# Reshaping a nanobody against ribosomal protein bS20

The surface this nanobody covers spans two helices of bS20, a small ribosomal subunit protein from Bacillota. One offers glutamate, lysine, methionine and glycine; the other, near the chain's end, offers lysines, alanines and leucine. Every structure here is predicted, and every effect on binding is a computed judgment of the modelled interface, not a measurement.

Target: MPNIKSAEKRMKTSAIQRLRNRSRRSALKTAVKKLEKAMGTGVDKAEELLAVTMKELDQAAAAGVIHKNTAARKKSRLMKKINALKQAAAE

Starting nanobody: EVQLVESGGGLVQAGGSLRLSCAASGSGFSPWQMGWYRQAPGKQRVVVASIFSTGTIGYSNSVKGRFTISRDNAKNTVYLQMNSLKPEDTAVYYCWLLTEEARFYWGQGTQVTVSS

Numbering runs sequentially along each chain, with no antibody scheme. Substitutions are always in the nanobody, and each candidate is built on and compared with the incumbent, the best design so far.

1. Gly58, in CDR2, only grazes the target's Gly40 and Thr41. Is Gly58Ala predicted to bind less well than the starting design? No, better, and it becomes the incumbent. Alanine rests against Gly40, and the nanobody's Ile57 gains a backbone hydrogen bond to the target's Lys37. The added methyl probably fills a small gap and steadies the strand.

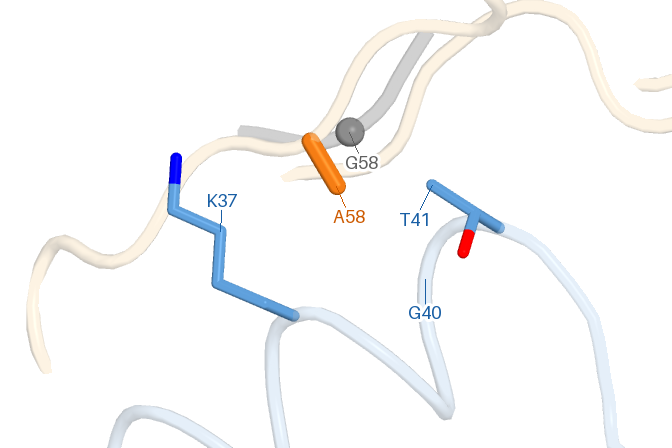
Gly58Ala near Lys37, Gly40 and Thr41, with the old residue gray, the new one orange and the target's residues blue. Here and below, any dashes link polar atoms that lie close in one sampled model; the description keeps to bonds found in a majority of the models.

2. Thr56 in CDR2 hydrogen-bonds to the target's Glu36 and leans on Lys37, while Leu98 in CDR3 meets its Lys81 and Leu85. Is Thr56Leu with Leu98Tyr likely to harm binding? Yes, it is predicted to be very harmful. No reliable complex emerges, so contacts cannot explain the loss or say which substitution is responsible.

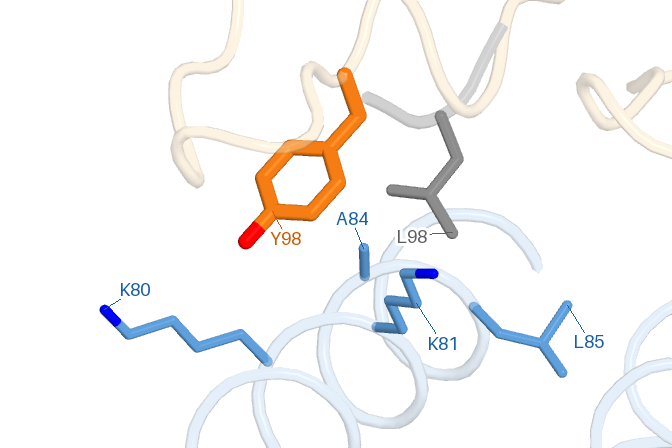
Leu98Tyr beside the target's Lys80, Lys81, Ala84 and Leu85.

3. Gln33 in CDR1 brushes the target's Met39, Gly40 and Leu85; Tyr59 in CDR2 brushes its Thr41. Would dropping Gln33Asn with Tyr59His mean missing a better binder? No, predicted binding declines. Asn33 grazes Lys81, and His59 stays marginal. The nanobody's Arg45 gains a salt bridge to Glu91, but its Trp32 loses hold of Glu36, Met39 and Lys81, which may be the greater cost.

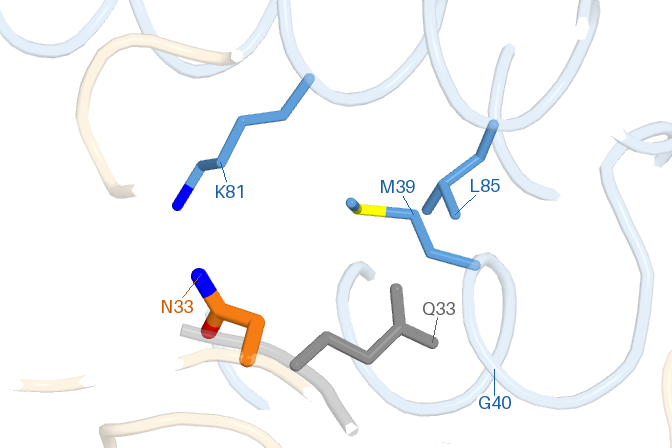
Gln33Asn with the target's Met39, Gly40, Lys81 and Leu85.

4. Trp32 in CDR1 spans both helices, touching the target's Glu36, Met39 and Lys81. Does Trp32Phe strengthen or weaken the modelled complex? Neither, so the incumbent stays. Phenylalanine keeps Met39 and Lys81 but not Glu36, and the nanobody's Ser50 loses its hydrogen bond to Gly40. A smaller aromatic ring apparently suffices.

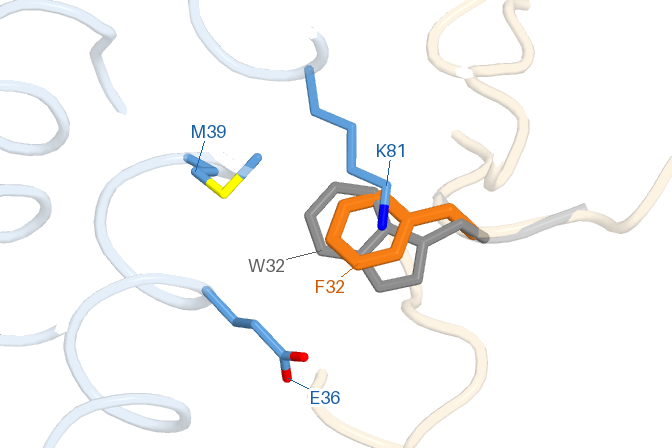
Trp32Phe among the target's Glu36, Met39 and Lys81.

5. Thr54 in CDR2 both hydrogen-bonds to the target's Glu36 and nestles against it. Can Thr54Asn be regarded as beneficial? No, it is predicted to be detrimental. Asparagine keeps the hydrogen bond, but neither it nor neighboring Thr56 fits closely against Glu36. Threonine's compact, branched shape seems to matter alongside its hydroxyl.

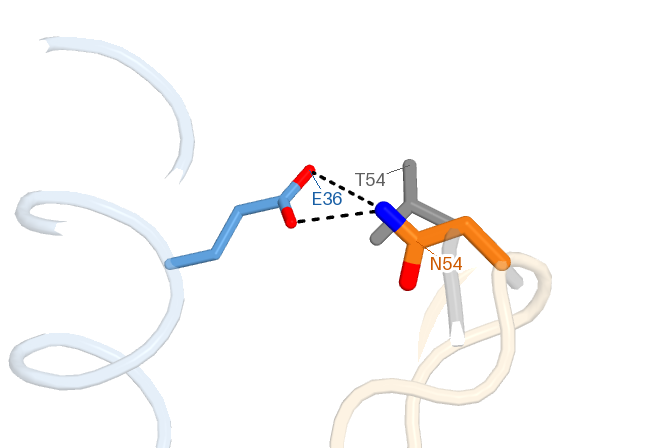
Thr54Asn next to the target's Glu36.

6. Ser50 in CDR2 hydrogen-bonds to the backbone of the target's Gly40. Is Ser50Gln expected to keep, gain or lose binding? It is expected to lose a great deal. The model finds no dependable placement for the nanobody. Glycine allows a close approach, which may leave too little room for glutamine.

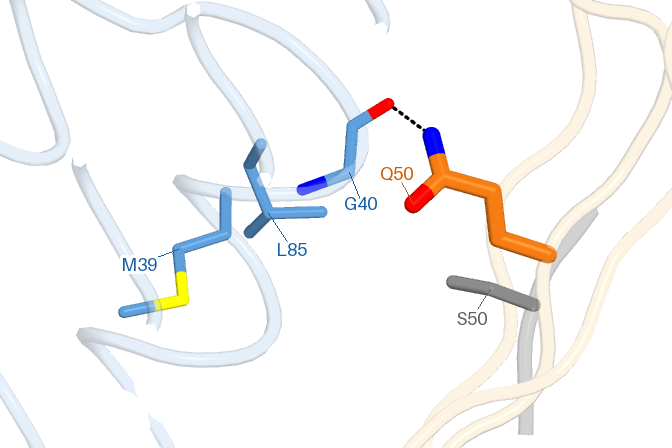
Ser50Gln near the target's Met39, Gly40 and Leu85.

7. Ser50Leu with Leu98Asn replaces the serine bonded to the target's Gly40 and the leucine touching its Lys81 and Leu85. Does this candidate bind less well than the incumbent? Yes, far less well by prediction, with no trustworthy binding geometry. Crowding at 50 and lost hydrophobic surface at 98 are both plausible, but cannot be separated.

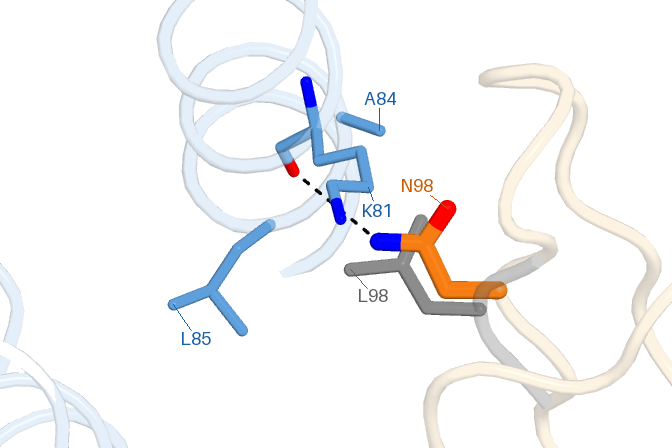
Leu98Asn facing the target's Lys81, Ala84 and Leu85.

8. Phe104 in CDR3 lies against the target's Leu85 and Ala88, and Ser50 holds its Gly40. Is Ser50Asp with Phe104Asn likely to be harmful? Yes, predicted binding falls. Asp50 only skims Gly40, Asn104 meets Ala84, and the nanobody's Leu98 leaves Leu85. Its Tyr37, Trp96 and Trp106 gather on Ala88, apparently without making up for the losses.

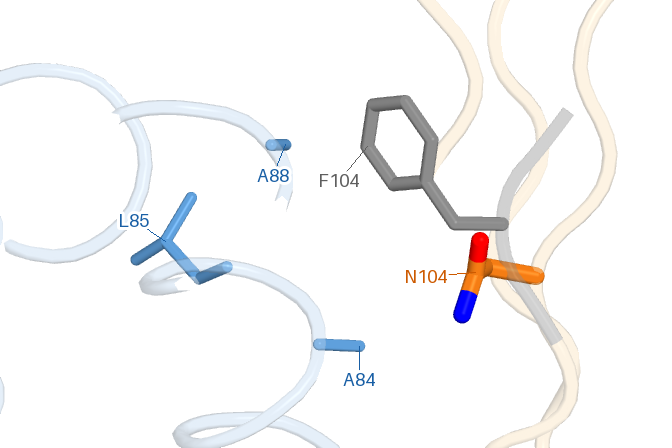
Phe104Asn alongside the target's Ala84, Leu85 and Ala88.

9. Thr56 sits against the target's Glu36 and Lys37, hydrogen-bonding to the former. Would setting Thr56His aside forfeit a better binder? No, it is computed to bind worse. Histidine makes no lasting contact, the nanobody's Thr54 fits less closely against Glu36, and Ile57 loses its backbone bond to Lys37. The ring probably fits poorly against this helix.

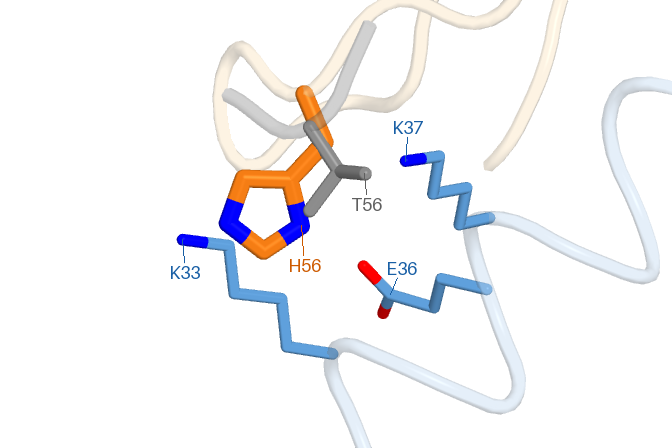
Thr56His by the target's Lys33, Glu36 and Lys37.

10. Gln33 lightly touches the target's Met39, Gly40 and Leu85, and Ala58 rests on Gly40. Does Gln33Ile with Ala58Ser strengthen or weaken the complex? It weakens it sharply in the prediction. The nanobody's position becomes too uncertain for contacts to show why.

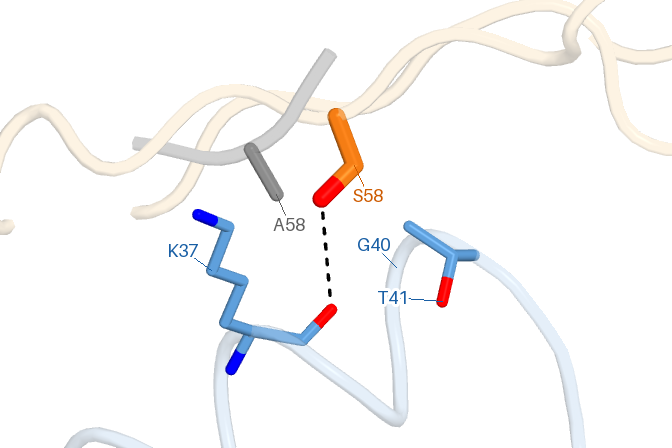
Ala58Ser near the target's Lys37, Gly40 and Thr41.

11. Thr54 and Thr56 both hydrogen-bond to the target's Glu36. Can Thr54Ala with Thr56Ile be considered beneficial? No, it is predicted to be strongly detrimental. Ala54 makes no consistent contact, Ile56 merely skims Lys33, Glu36 and Lys37, and the Ile57 backbone bond disappears. Removing both hydroxyls without gaining a snug fit probably loosens CDR2.

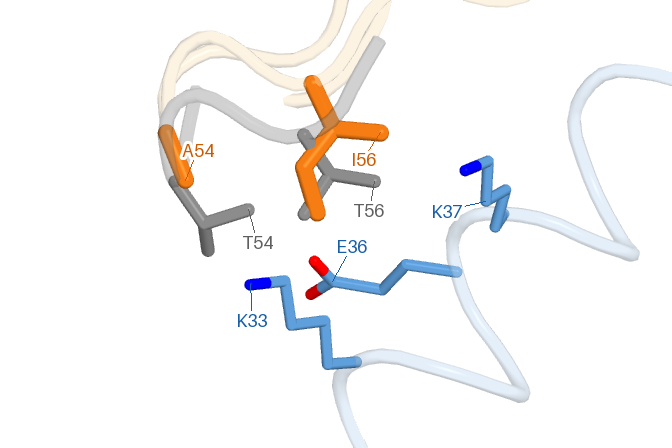
Thr54Ala and Thr56Ile opposite the target's Lys33, Glu36 and Lys37.

12. Phe52 in CDR2 covers the target's Glu36, Met39 and Gly40, while Thr99 in CDR3 grazes its Lys81. Should Phe52Lys with Thr99Glu keep, gain or lose binding? A large loss is predicted, and no credible complex forms. Both new charges look complementary to nearby target residues, but losing the aromatic cover over Met39 may matter more.

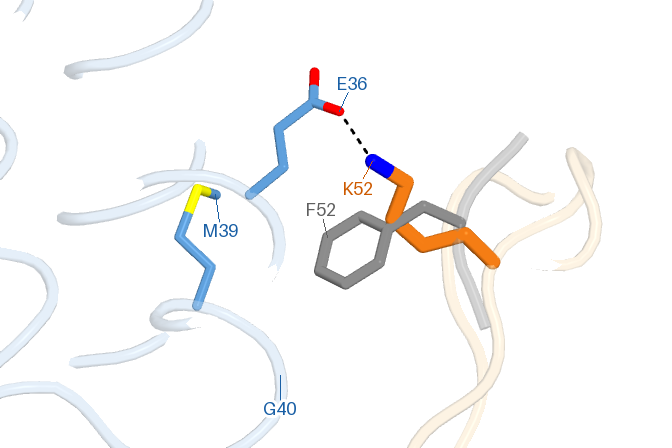
Phe52Lys beside the target's Glu36, Met39 and Gly40.

13. Trp32 touches the target's Glu36, Met39 and Lys81, whereas Glu101 in CDR3 has no regular partner. Does Trp32Tyr with Glu101Asp bind less well? No, it is predicted to bind better and becomes the incumbent. Tyr32 hydrogen-bonds to Glu36 and lies against it and Lys81; Asp101 remains unengaged. The nanobody's Ala58 reaches Lys37, while Ser50 loses its Gly40 bond. Tyrosine's hydroxyl is an attractive explanation, though neither substitution is tested alone.

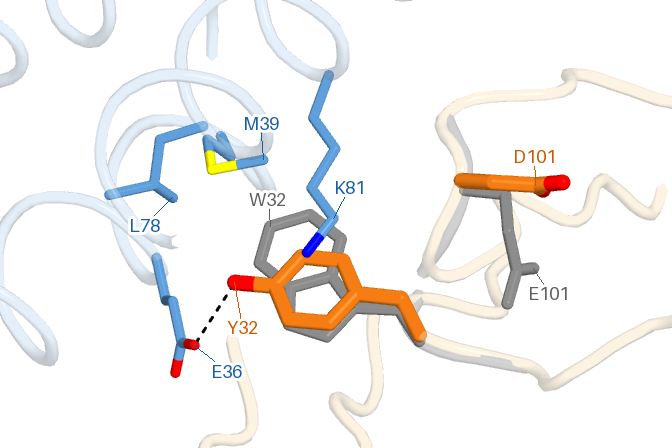
Trp32Tyr and Glu101Asp with the target's Glu36, Met39, Leu78 and Lys81.

14. Thr54Arg with Thr56Ser replaces both threonines that grip the target's Glu36. Is that likely to be harmful? Yes, the prediction worsens. Arg54 finds no stable partner despite the nearby acid, and Ser56 only brushes Glu36. The Ile57 backbone bond goes too, and Phe52 slips off Met39. Here shape seems to count for more than charge.

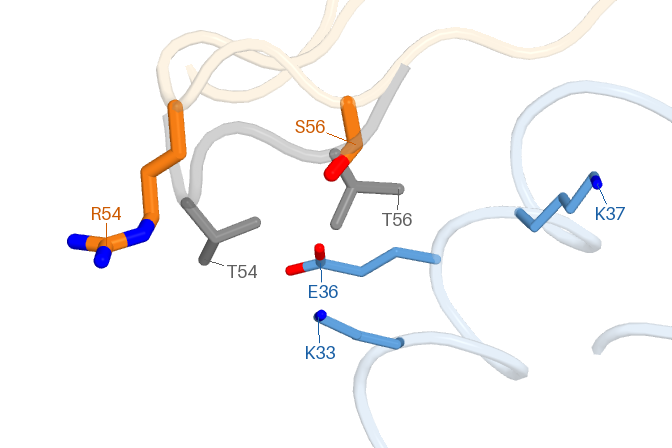
Thr54Arg and Thr56Ser near the target's Lys33, Glu36 and Lys37.

15. Thr56 contacts the target's Glu36 and Lys37, and Phe104 its Leu85 and Ala88. Would skipping Thr56Val with Phe104Lys mean missing a better binder? Yes, predicted binding improves, making this the incumbent. Valine, shaped like threonine, gives up the hydrogen bond but fits against Lys33, Glu36 and Lys37. Lys104 hydrogen-bonds to Gln87 and forms a salt bridge with Glu91, which also accepts a hydrogen bond from the nanobody's Trp106. Either substitution, or both, could supply the gain.

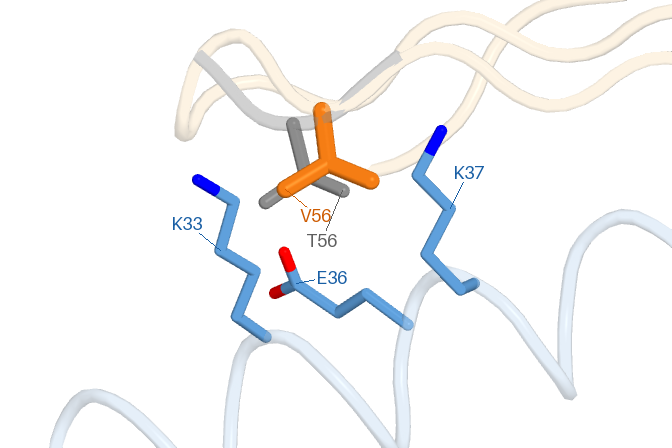
Thr56Val beside the target's Lys33, Glu36 and Lys37.

16. Ser50 now only grazes the target's Gly40. Does Ser50Arg strengthen or weaken the modelled complex? It weakens it greatly. Arginine hydrogen-bonds to the Met39 backbone and touches Gly40 and Leu85, but the nanobody's Val47 loses Gly40 and Thr41, and Thr54 loosens against Glu36. The long side chain probably wedges the surfaces apart.

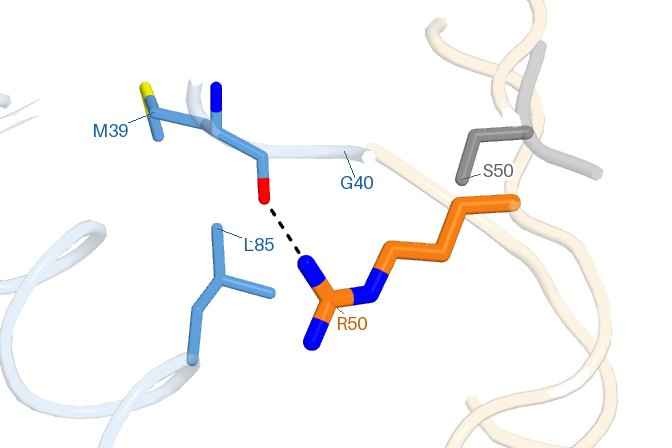
Ser50Arg among the target's Met39, Gly40 and Leu85.

The best design is candidate 15, carrying Trp32Tyr, Thr56Val, Gly58Ala, Glu101Asp and Phe104Lys. Its interface is modelled with confidence, and its predicted binding is far better than the start's.

Final nanobody: EVQLVESGGGLVQAGGSLRLSCAASGSGFSPYQMGWYRQAPGKQRVVVASIFSTGVIAYSNSVKGRFTISRDNAKNTVYLQMNSLKPEDTAVYYCWLLTEDARKYWGQGTQVTVSS

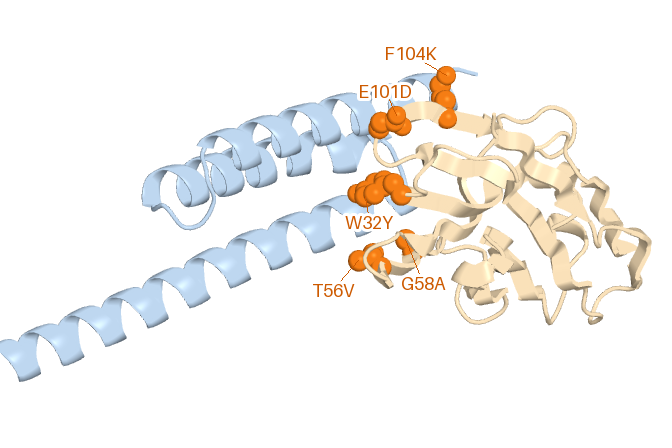
The final complex, with the target pale blue, the nanobody pale orange and side chains that differ from the start as orange spheres.

What does this target want? Around its Glu36, Lys37, Met39 and Gly40, the predictions favor a close fit: an aromatic at nanobody position 32, with tyrosine able to bond to Glu36, phenylalanine at 52, threonine at 54, compact valine or threonine at 56, and alanine at 58. Designs that keep Ile57's backbone bond to Lys37 tend to fare better.

On the other helix, the favored design sets nanobody Leu98, Ala102 and the acidic Glu100 against Lys81, Trp96 and Trp106 against Ala88, and Lys104 toward Gln87 and Glu91.

The predictions discourage enlarging Ser50, replacing Thr54 or putting a bulky residue at 56. Changes at 33, 52 and 98 also fare poorly, though they are only tested in pairs. Throughout, a new polar contact seems worthwhile only when the surrounding fit survives.